# Designing a minibinder for a Serratia odorifera EAL domain protein

The target is an EAL domain-containing family protein from Serratia odorifera.

Target sequence: MKIQFEADFISRYVFQPIYSSDGRLLAVEILSRFDSLDGDLAMPTEIGVGLLTPRQRVALFNEQLLLIEQYASWFIEHQVLLSINIEQSVAELIVNDRHVAQRLQRLPFMVLEISEGFPQLSAGKKMSRFAGSVSGLRYGWMTLAPARHR

Starting binder sequence: NIFLRKLYNFLTKFLRERPPGVPASKLREWVRFFDGVIRKAERKGLSGDVDLIMLKAAYEELKVYLKEVEEAERRRAAQQ

Here is the predicted structure of the unmutated complex.
């Protein structure tokens, strides 16, 4: 799915596979990419996400969620996790919107990576205050644990 | 120019906060991107645009920061 910036950029999604040490597909990470319409510039993901308004970040998340729901049976059947990077505006949506929380609770393979400041920047600070706020959800795959008990 | 202003705001926020653990390879990717944006804006005749002037100044700061991170990485590698 595509999200057009005010400038000449279009968003798209890629799925980056993550393998265990023995080569088994363990998970995939859904990532946004931002390319210029004329194709001569590729905006780093963390800059592109950083330019979005909170409303645009929520819109991007809703588009990704619709796509993920279409493939949910594949992830469940094959026991493959799906990691998504979110930030404060999407985390607040999940906490405050019961419908969204219920949709996510039906997707047991999803891992929510919540970060502060600079979303998508791997060295950024994690937003632990939202972890476990909605039961049945997986927060941060660095633990690789089942959804936290609350 | 709203796009250039948004890039300026992102870059100056980053340079002000300097979150730890960002590798030189990531900063090199950003330098390439901002250099491309600036060159494209200049080809479009925006050399006098105040947002471009401001972005170019922040871009110079980014290049200085990159050199600092590269030096720190070289020192760590030498201590292995």
């Amino acid at each position: 799915m595509k999200i057009q910036f005010e400038a000449d950029f279009i968003s798209r999604y890629v799925f980056q596979p993550i393998y265990s040490s023995d080569g088994r597909l363990l998970a995939v990470e859904i990532l946004s990419r931002f390319d210029s319409l004329d194709g001569d510039l590729a905006m780093p993901t963390e800059i592109g996400v950083g330019l979005l308004t909170p409303r645009q970040r929520v819109a991007l998340f809703n588009e990704q969620l619709l796509l993920i729901e279409q493939y949910a049976s594949w992830f469940i059947e094959h026991q493959v996790l799906l990691s998504i990077n979110i930030e404060q505006s999407v985390a607040e949506l999940i906490v405050n919107d019961r419908h969204v929380a219920q949709r996510l609770q039906r997707l047991p393979f999803m891992v929510l990576e919540i970060s502060e400041g600079f979303p998508q920047l791997s060295a950024g600070k994690k937003m632990s205050r939202f972890a476990g706020s909605v039961s049945g959800l997986r927060y941060g795959w660095m633990t690789l644990a089942p959804a936290r008990h609350r | 120019n709203i796009f250039l202003r948004k890039l300026y705001n992102f870059l100056t926020k980053f340079l002000r906060e300097r979150p730890p653990g960002v590798p030189a390879s990531k900063l090199r990717e950003w330098v390439r991107f901002f250099d491309g944006v600036i060159r494209k804006a200049e080809r479009k005749g925006l050399s006098g645009d105040v947002d471009l002037i401001m972005l170019k100044a922040a871009y110079e700061e980014l290049k200085v920061y990159l050199k600092e991170v590269e030096e720190a990485e070289r020192r760590r590698a030498a201590q292995q």

All structures and outcomes here come from computational prediction and scoring of the interface, and none has been confirmed by experiment.

## The surface around target I47 and F118

What happens when the binder takes the substitutions F10E/W30R? Computed binding goes down sharply, and the starting design remains the incumbent, the best so far. Binder F10 lies against target E46, I47, G50 and F118, while binder W30 covers target P44, E46 and I47 and hydrogen-bonds to E46. The candidate cannot be placed reliably on the target, so its contacts are unknown. Charged side chains are probably poor replacements for rings on this largely nonpolar surface.

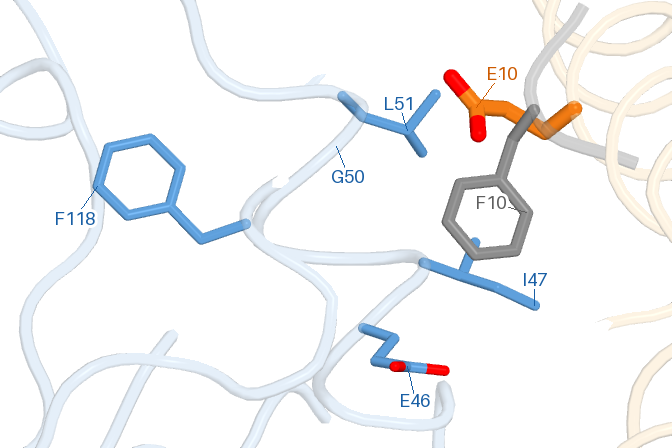
Binder F10E, with the old side chain in gray, the new one in orange, and target E46, I47, G50, L51 and F118 in blue. In every panel, a dashed line is a polar contact in that particular model; the discussion ignores those that don't recur across predictions.

How does K13I/F33W/G36F compare? It comes out behind in the prediction. Binder position 13 moves from target F118 to P119. W33 keeps the contacts that F33 has with target M43, P44 and I47 but trades A42 for L41, and F36 reaches target D40 and L41. The binder shifts, losing the hydrogen bond from W30 to target E46 and the salt bridge from R43 to target D40. The added bulk on its second helix may push it out of position.

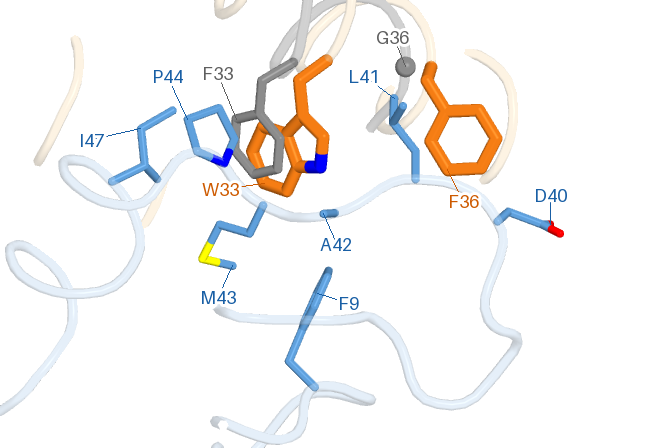
Binder F33W/G36F with target D40, L41, A42, M43, P44 and I47.

What about K13M/G36A? Predicted affinity rises, and this candidate becomes the incumbent. M13 grazes target P119 where K13 rested on F118, and A36, like the glycine before it, only brushes target L41. Binder P19 gains contact with target L121 and binder V37 with target L41, although W30 loses its hydrogen bond. Alanine favors a helix more than glycine does and may steady the second helix, but the substitutions are not tested separately.

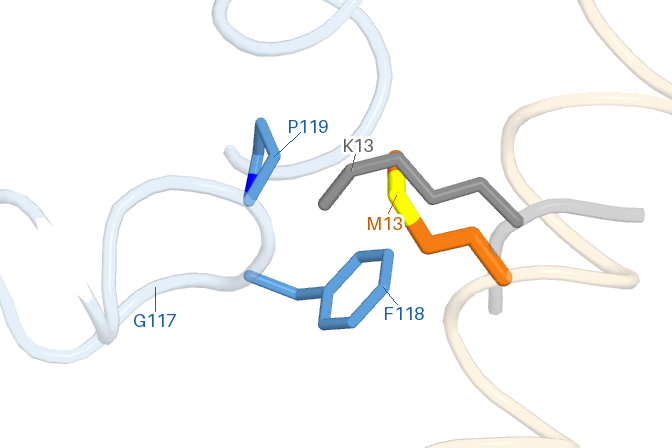
Binder K13M beside target G117, F118 and P119.

Where does E17V/F33Y rank against the incumbent? It is inferior by the score. V17 gives up a light contact with target L121, while Y33 meets the same target residues as F33: A42, M43, P44 and I47. Binder L7 and F14 gain contacts, but V37 and K40 come away from target L41, and I2 from target E6. The added hydroxyl may be awkward to bury here, though E17V could share the cost.

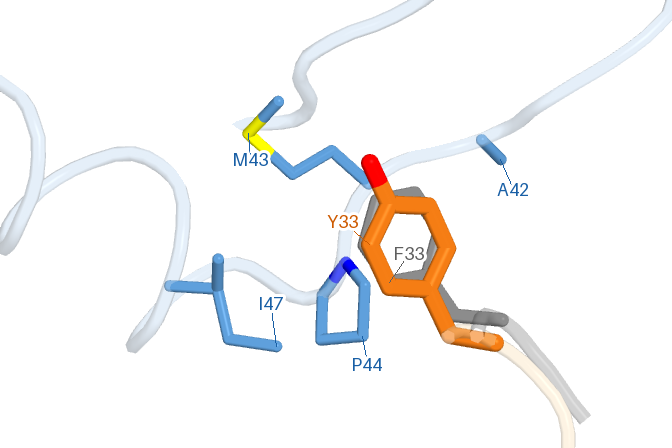
Binder F33Y with target A42, M43, P44 and I47.

What does F10Y/P23L do? Computed binding goes up, and both substitutions join the incumbent. Y10 keeps an aromatic ring against target I47 and G50, now touches L51 and F118 as well, and hydrogen-bonds to the backbone of target E46. Binder P19 loses target L121, and loop position 23 has no stable contact before or after. Tyrosine is the likelier contributor, since it preserves the packing and finds a partner for its hydroxyl, but P23L cannot be excluded.

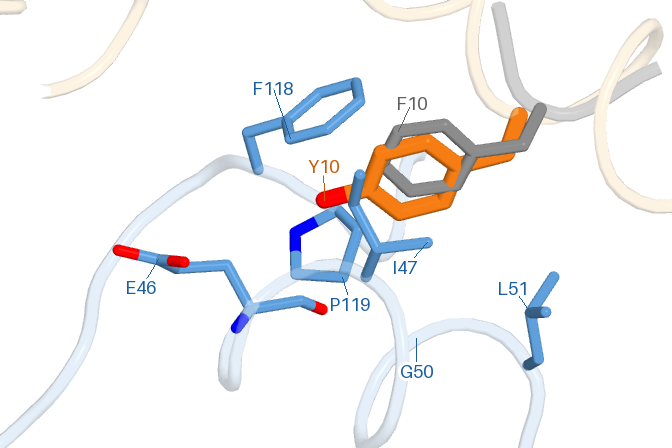
Binder F10Y among target E46, I47, G50, L51, F118 and P119.

## Target E46, its neighbors and the binder's N-terminus

How does the binder respond to F14M/K26H/E29L? Its predicted affinity falls steeply. M14 retains target F118 and adds L121. H26 turns to target Q120 and L121, abandoning the salt bridge between K26 and target E46. L29 removes a negative charge near that same glutamate, but only skims target P44 and H149, whereas E29 rests on P44. The lost salt bridge is a plausible cause, and any relief of repulsion is not enough to rescue the combination.

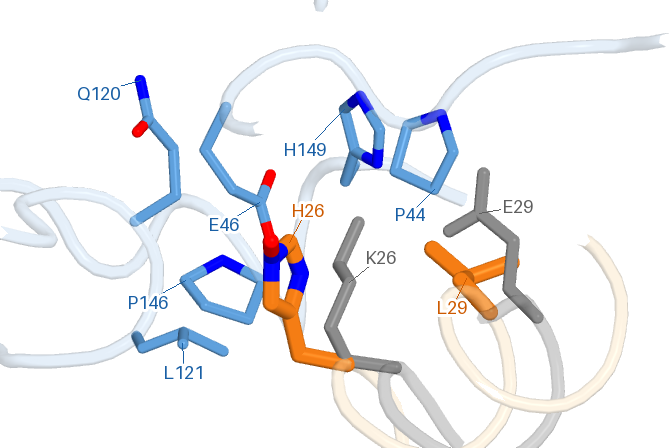
Binder K26H/E29L with target P44, E46, Q120, L121 and H149.

What is the effect of N1S/R32E? The prediction is about level, so the incumbent stays. S1 makes a hydrogen bond to target E6 that N1 lacks, and position 32 has no lasting contact with either charge. An exposed hydrogen bond at a flexible chain end competes with water, which may be why it seems to add little.

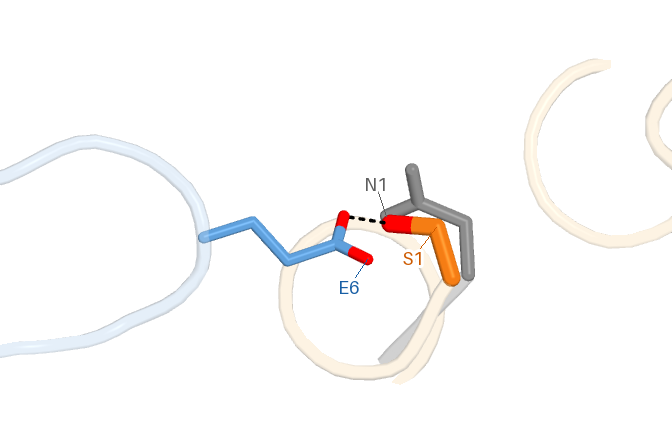
Binder N1S beside target E6.

How does L4A/F34D fare? It comes out far behind in the prediction. Position 4 does not engage the target in either form, but F34 leans on target I47 and D34 does not. Binder F33 also slips off I47 and picks up target F9, while binder V37 loses target L41. Aspartate probably disrupts this hydrophobic cluster, and either substitution could also weaken the binder's own fold.

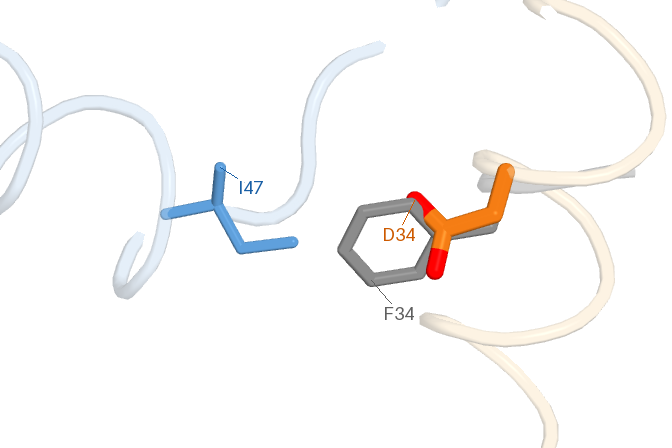
Binder F34D beside target I47.

What follows from N1M/M13K? Computed binding is essentially unchanged, and neither substitution is kept. M1 makes only a glancing contact with target E6, and lysine at 13 rests on target F118 as methionine does, presumably through its hydrocarbon stem. This suggests that G36A mattered more than K13M in their earlier gain, although the surrounding sequence now differs.

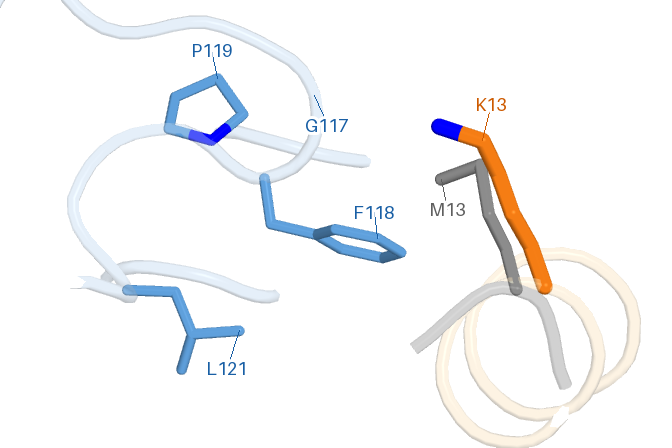
Binder M13K with target G117, F118, P119 and L121.

## The nonpolar patch around target M43 and L51

Where does L23K/F33L land? It is far inferior by the score. Position 23 still has no settled contact with the target. L33 reaches target M43, P44 and I47 but loses A42. Leucine is hydrophobic too, so the result suggests that this site needs the breadth and flat face of phenylalanine, though an indirect effect of L23K remains possible.

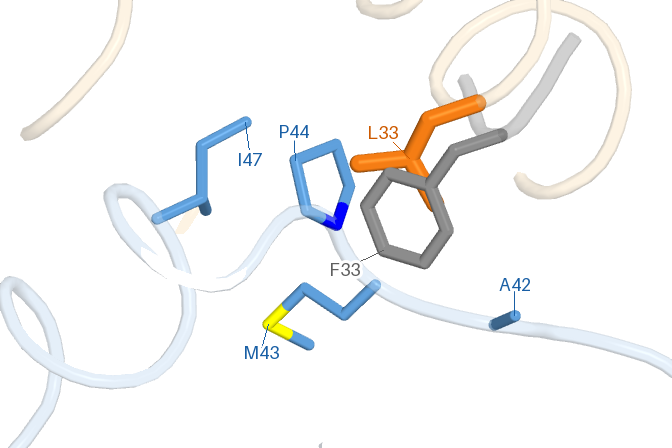
Binder F33L with target A42, M43, P44 and I47.

What happens with K6W/L23Y? Predicted affinity falls. K6 only brushes target L51, whereas W6 settles onto G50 and L51, and Y23 forms no stable contact. Binder Y10 loses target G50, and both Y10 and M13 lose target F118, which instead meets binder V22, K26 and W30. The large indole may win its contacts at the expense of the existing fit along the first helix.

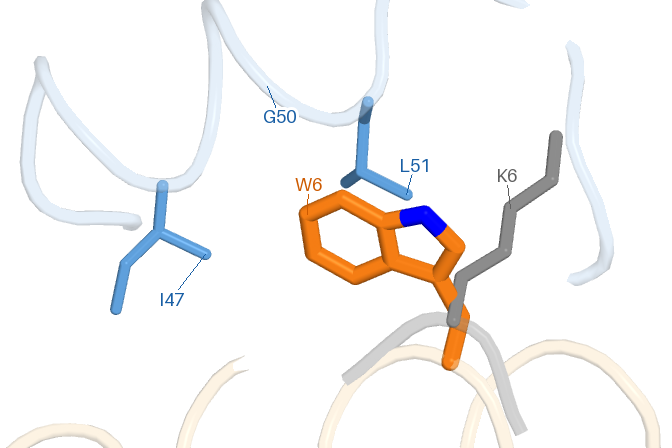
Binder K6W with target I47, G50 and L51.

How does F3Q/F14L/E29D compare? Computed binding goes down by a wide margin. Binder F3 nestles against target F5, F9 and M43, while Q3 merely grazes target A7. L14 still touches target F118. The shorter D29 no longer reaches target P44, and binder K26 loses its packing against target E46. Removing a ring from a group of aromatic and methionine side chains is a likely cost, but the other substitutions may add to it.

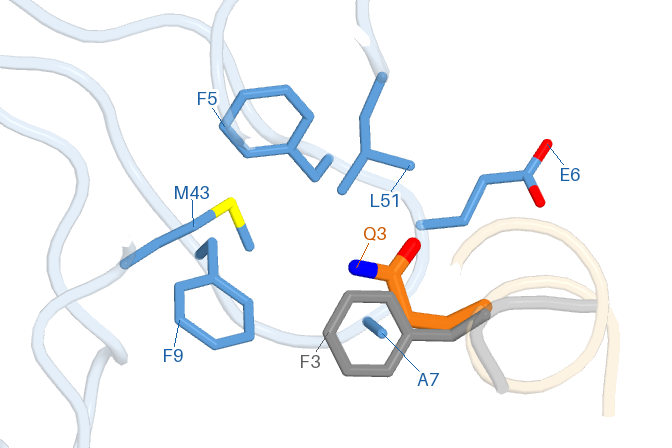
Binder F3Q with target F5, A7, F9 and M43.

And what of F3Y/F33Y? This candidate comes out behind in the prediction. Each tyrosine keeps the target neighbors of its phenylalanine, and the only loss is between binder V37 and target L41, so the contacts explain little. Unlike Y10, neither tyrosine finds a hydrogen bond to the target. Burying an unpaired hydroxyl may be the penalty, which would also fit E17V/F33Y.

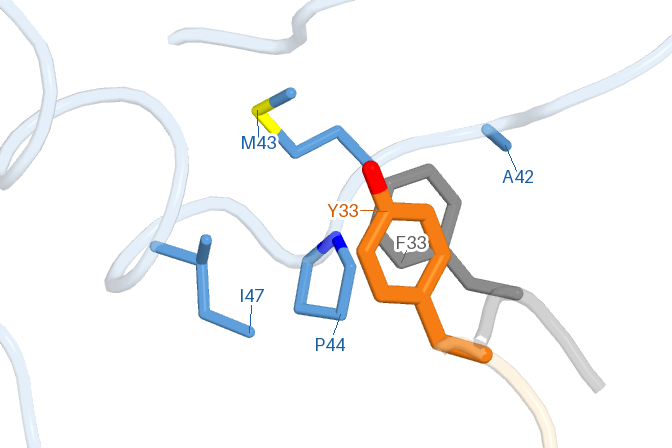
Binder F33Y against target A42, M43, P44 and I47.

## The periphery, the target's D38–L41 loop and the adjoining helix

What does N1S/K44E/V50P bring? It is superior by the score and becomes the incumbent. None of these positions holds a consistent target contact before or after, and S1 does not repeat its hydrogen bond to target E6. The contacts therefore leave the gain unexplained. An indirect effect of the charge reversal in the binder's second helix, or of the proline in its third, is possible.

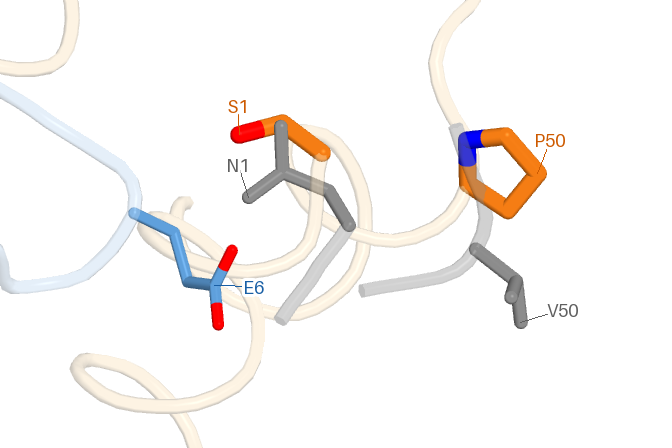
Binder N1S/V50P, shown with target E6.

How does L7W/F33M/R43K turn out? Predicted affinity falls a long way. In the incumbent, L7 sits against target L51, F33 covers target A42, M43, P44 and I47, and R43 lightly touches target D40. The candidate yields no trustworthy arrangement of the complex to inspect. Crowding at position 7 and loss of the ring at 33 are both reasonable suspects.

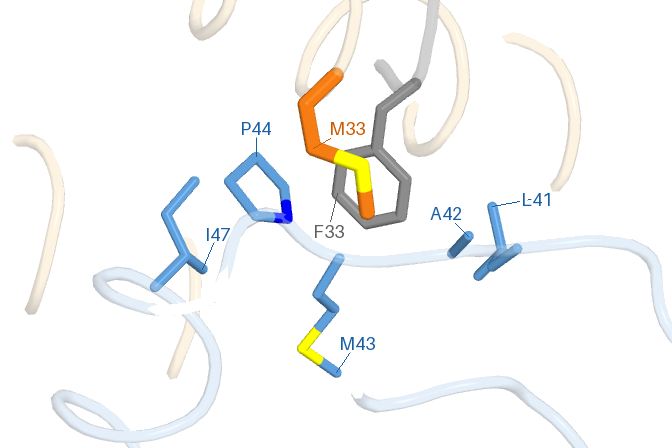
Binder F33M with target L41, A42, M43, P44 and I47.

What is the result of L23E/K40P? Computed binding goes down. Binder K40 forms salt bridges with target D38 and D40 and lies along L41. P40 does none of this, and proline may also distort the helix. E23 has no regular target partner. Binder Y10, M13 and E17 leave target F118, with Y10 and E17 forming hydrogen bonds to the backbone of target P119 and S122, respectively. These apparently fail to make up for the lost charge pairing and packing.

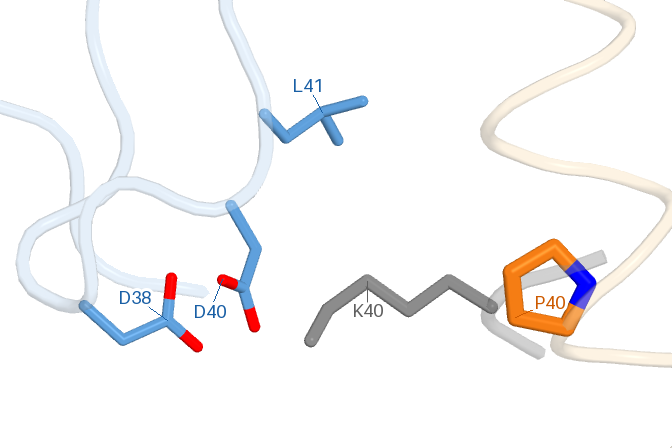
Binder K40P with target D38, D40 and L41.

Where does E17I/F33H/A36W stand? It is markedly inferior by the score. I17 keeps target F118, but the smaller, more polar H33 loses target A42 and I47 while picking up L41. W36 presses on target D40 and L41, as binder K40 loses its salt bridge to D40 and binder V37 its contact with L41. Binder W30 does regain its hydrogen bond to target E46. As with G36F, bulk at 36 may interfere with the target loop, but both candidates also alter F33.

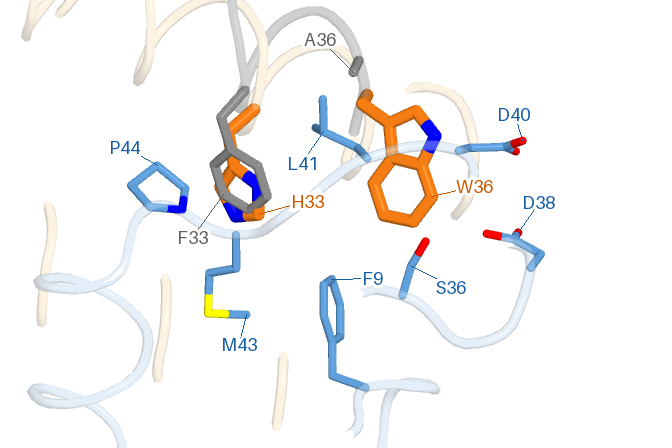
Binder F33H/A36W with target D38, D40, L41, M43 and P44.

What does K6E/L7Q/F34L do? It finishes far behind in the prediction. Position 6 stays in marginal contact. Q7 only skims target M43, I47 and L51, where L7 fits against L51, and L34 loses target I47. Binder F3 also loses target M43, binder W30 loses target P44, and Y10 no longer hydrogen-bonds to the target backbone. A polar residue at 7 and a smaller one at 34 probably loosen the hydrophobic center.

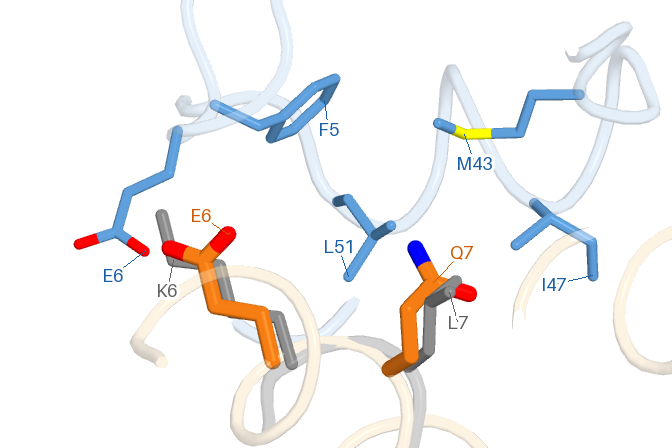
Binder L7Q/K6E with target F5, E6, M43, I47 and L51.

## The interface as a whole

The best design is the incumbent established by N1S/K44E/V50P. It carries N1S/F10Y/K13M/P23L/G36A/K44E/V50P relative to the start, comes out far ahead of it in the prediction, and has a confidently modelled interface.

Final binder sequence: SIFLRKLYNYLTMFLRERPPGVLASKLREWVRFFDAVIRKAEREGLSGDPDLIMLKAAYEELKVYLKEVEEAERRRAAQQ

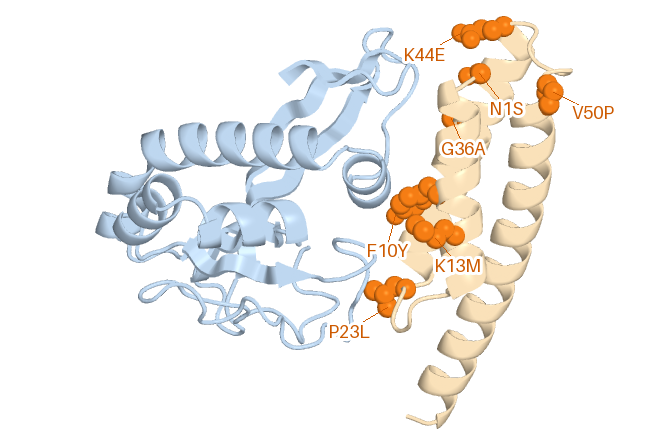
The final complex, with the target in pale blue, the binder in pale orange and the side chains that differ from the start as orange spheres.

The predictions favor a hydrophobic, largely aromatic face on the binder's first two helices, although each position's role is inferred from combined substitutions. On the first helix, they favor phenylalanine at 3 against target F5, F9 and M43, leucine at 7 against target L51, and phenylalanine at 14 against target F118 and L121. Tyrosine suits position 10, where it can hydrogen-bond to the backbone of target E46. On the second helix, W30, F33 and F34 gather around target I47, and every candidate that replaces F33 is inferior by the score.

Around this center, the predictions favor lysines facing the target's acids, K26 by E46 and K40 by D38 and D40, along with a small alanine at binder position 36. Position 13 appears to accept methionine or lysine. They disfavor charged or smaller polar residues in the hydrophobic center, hydroxyls without partners, bulky rings at 6, 7 or 36, and proline at 40. In these predictions, a new contact seldom pays when it displaces the packing and salt bridges already in place.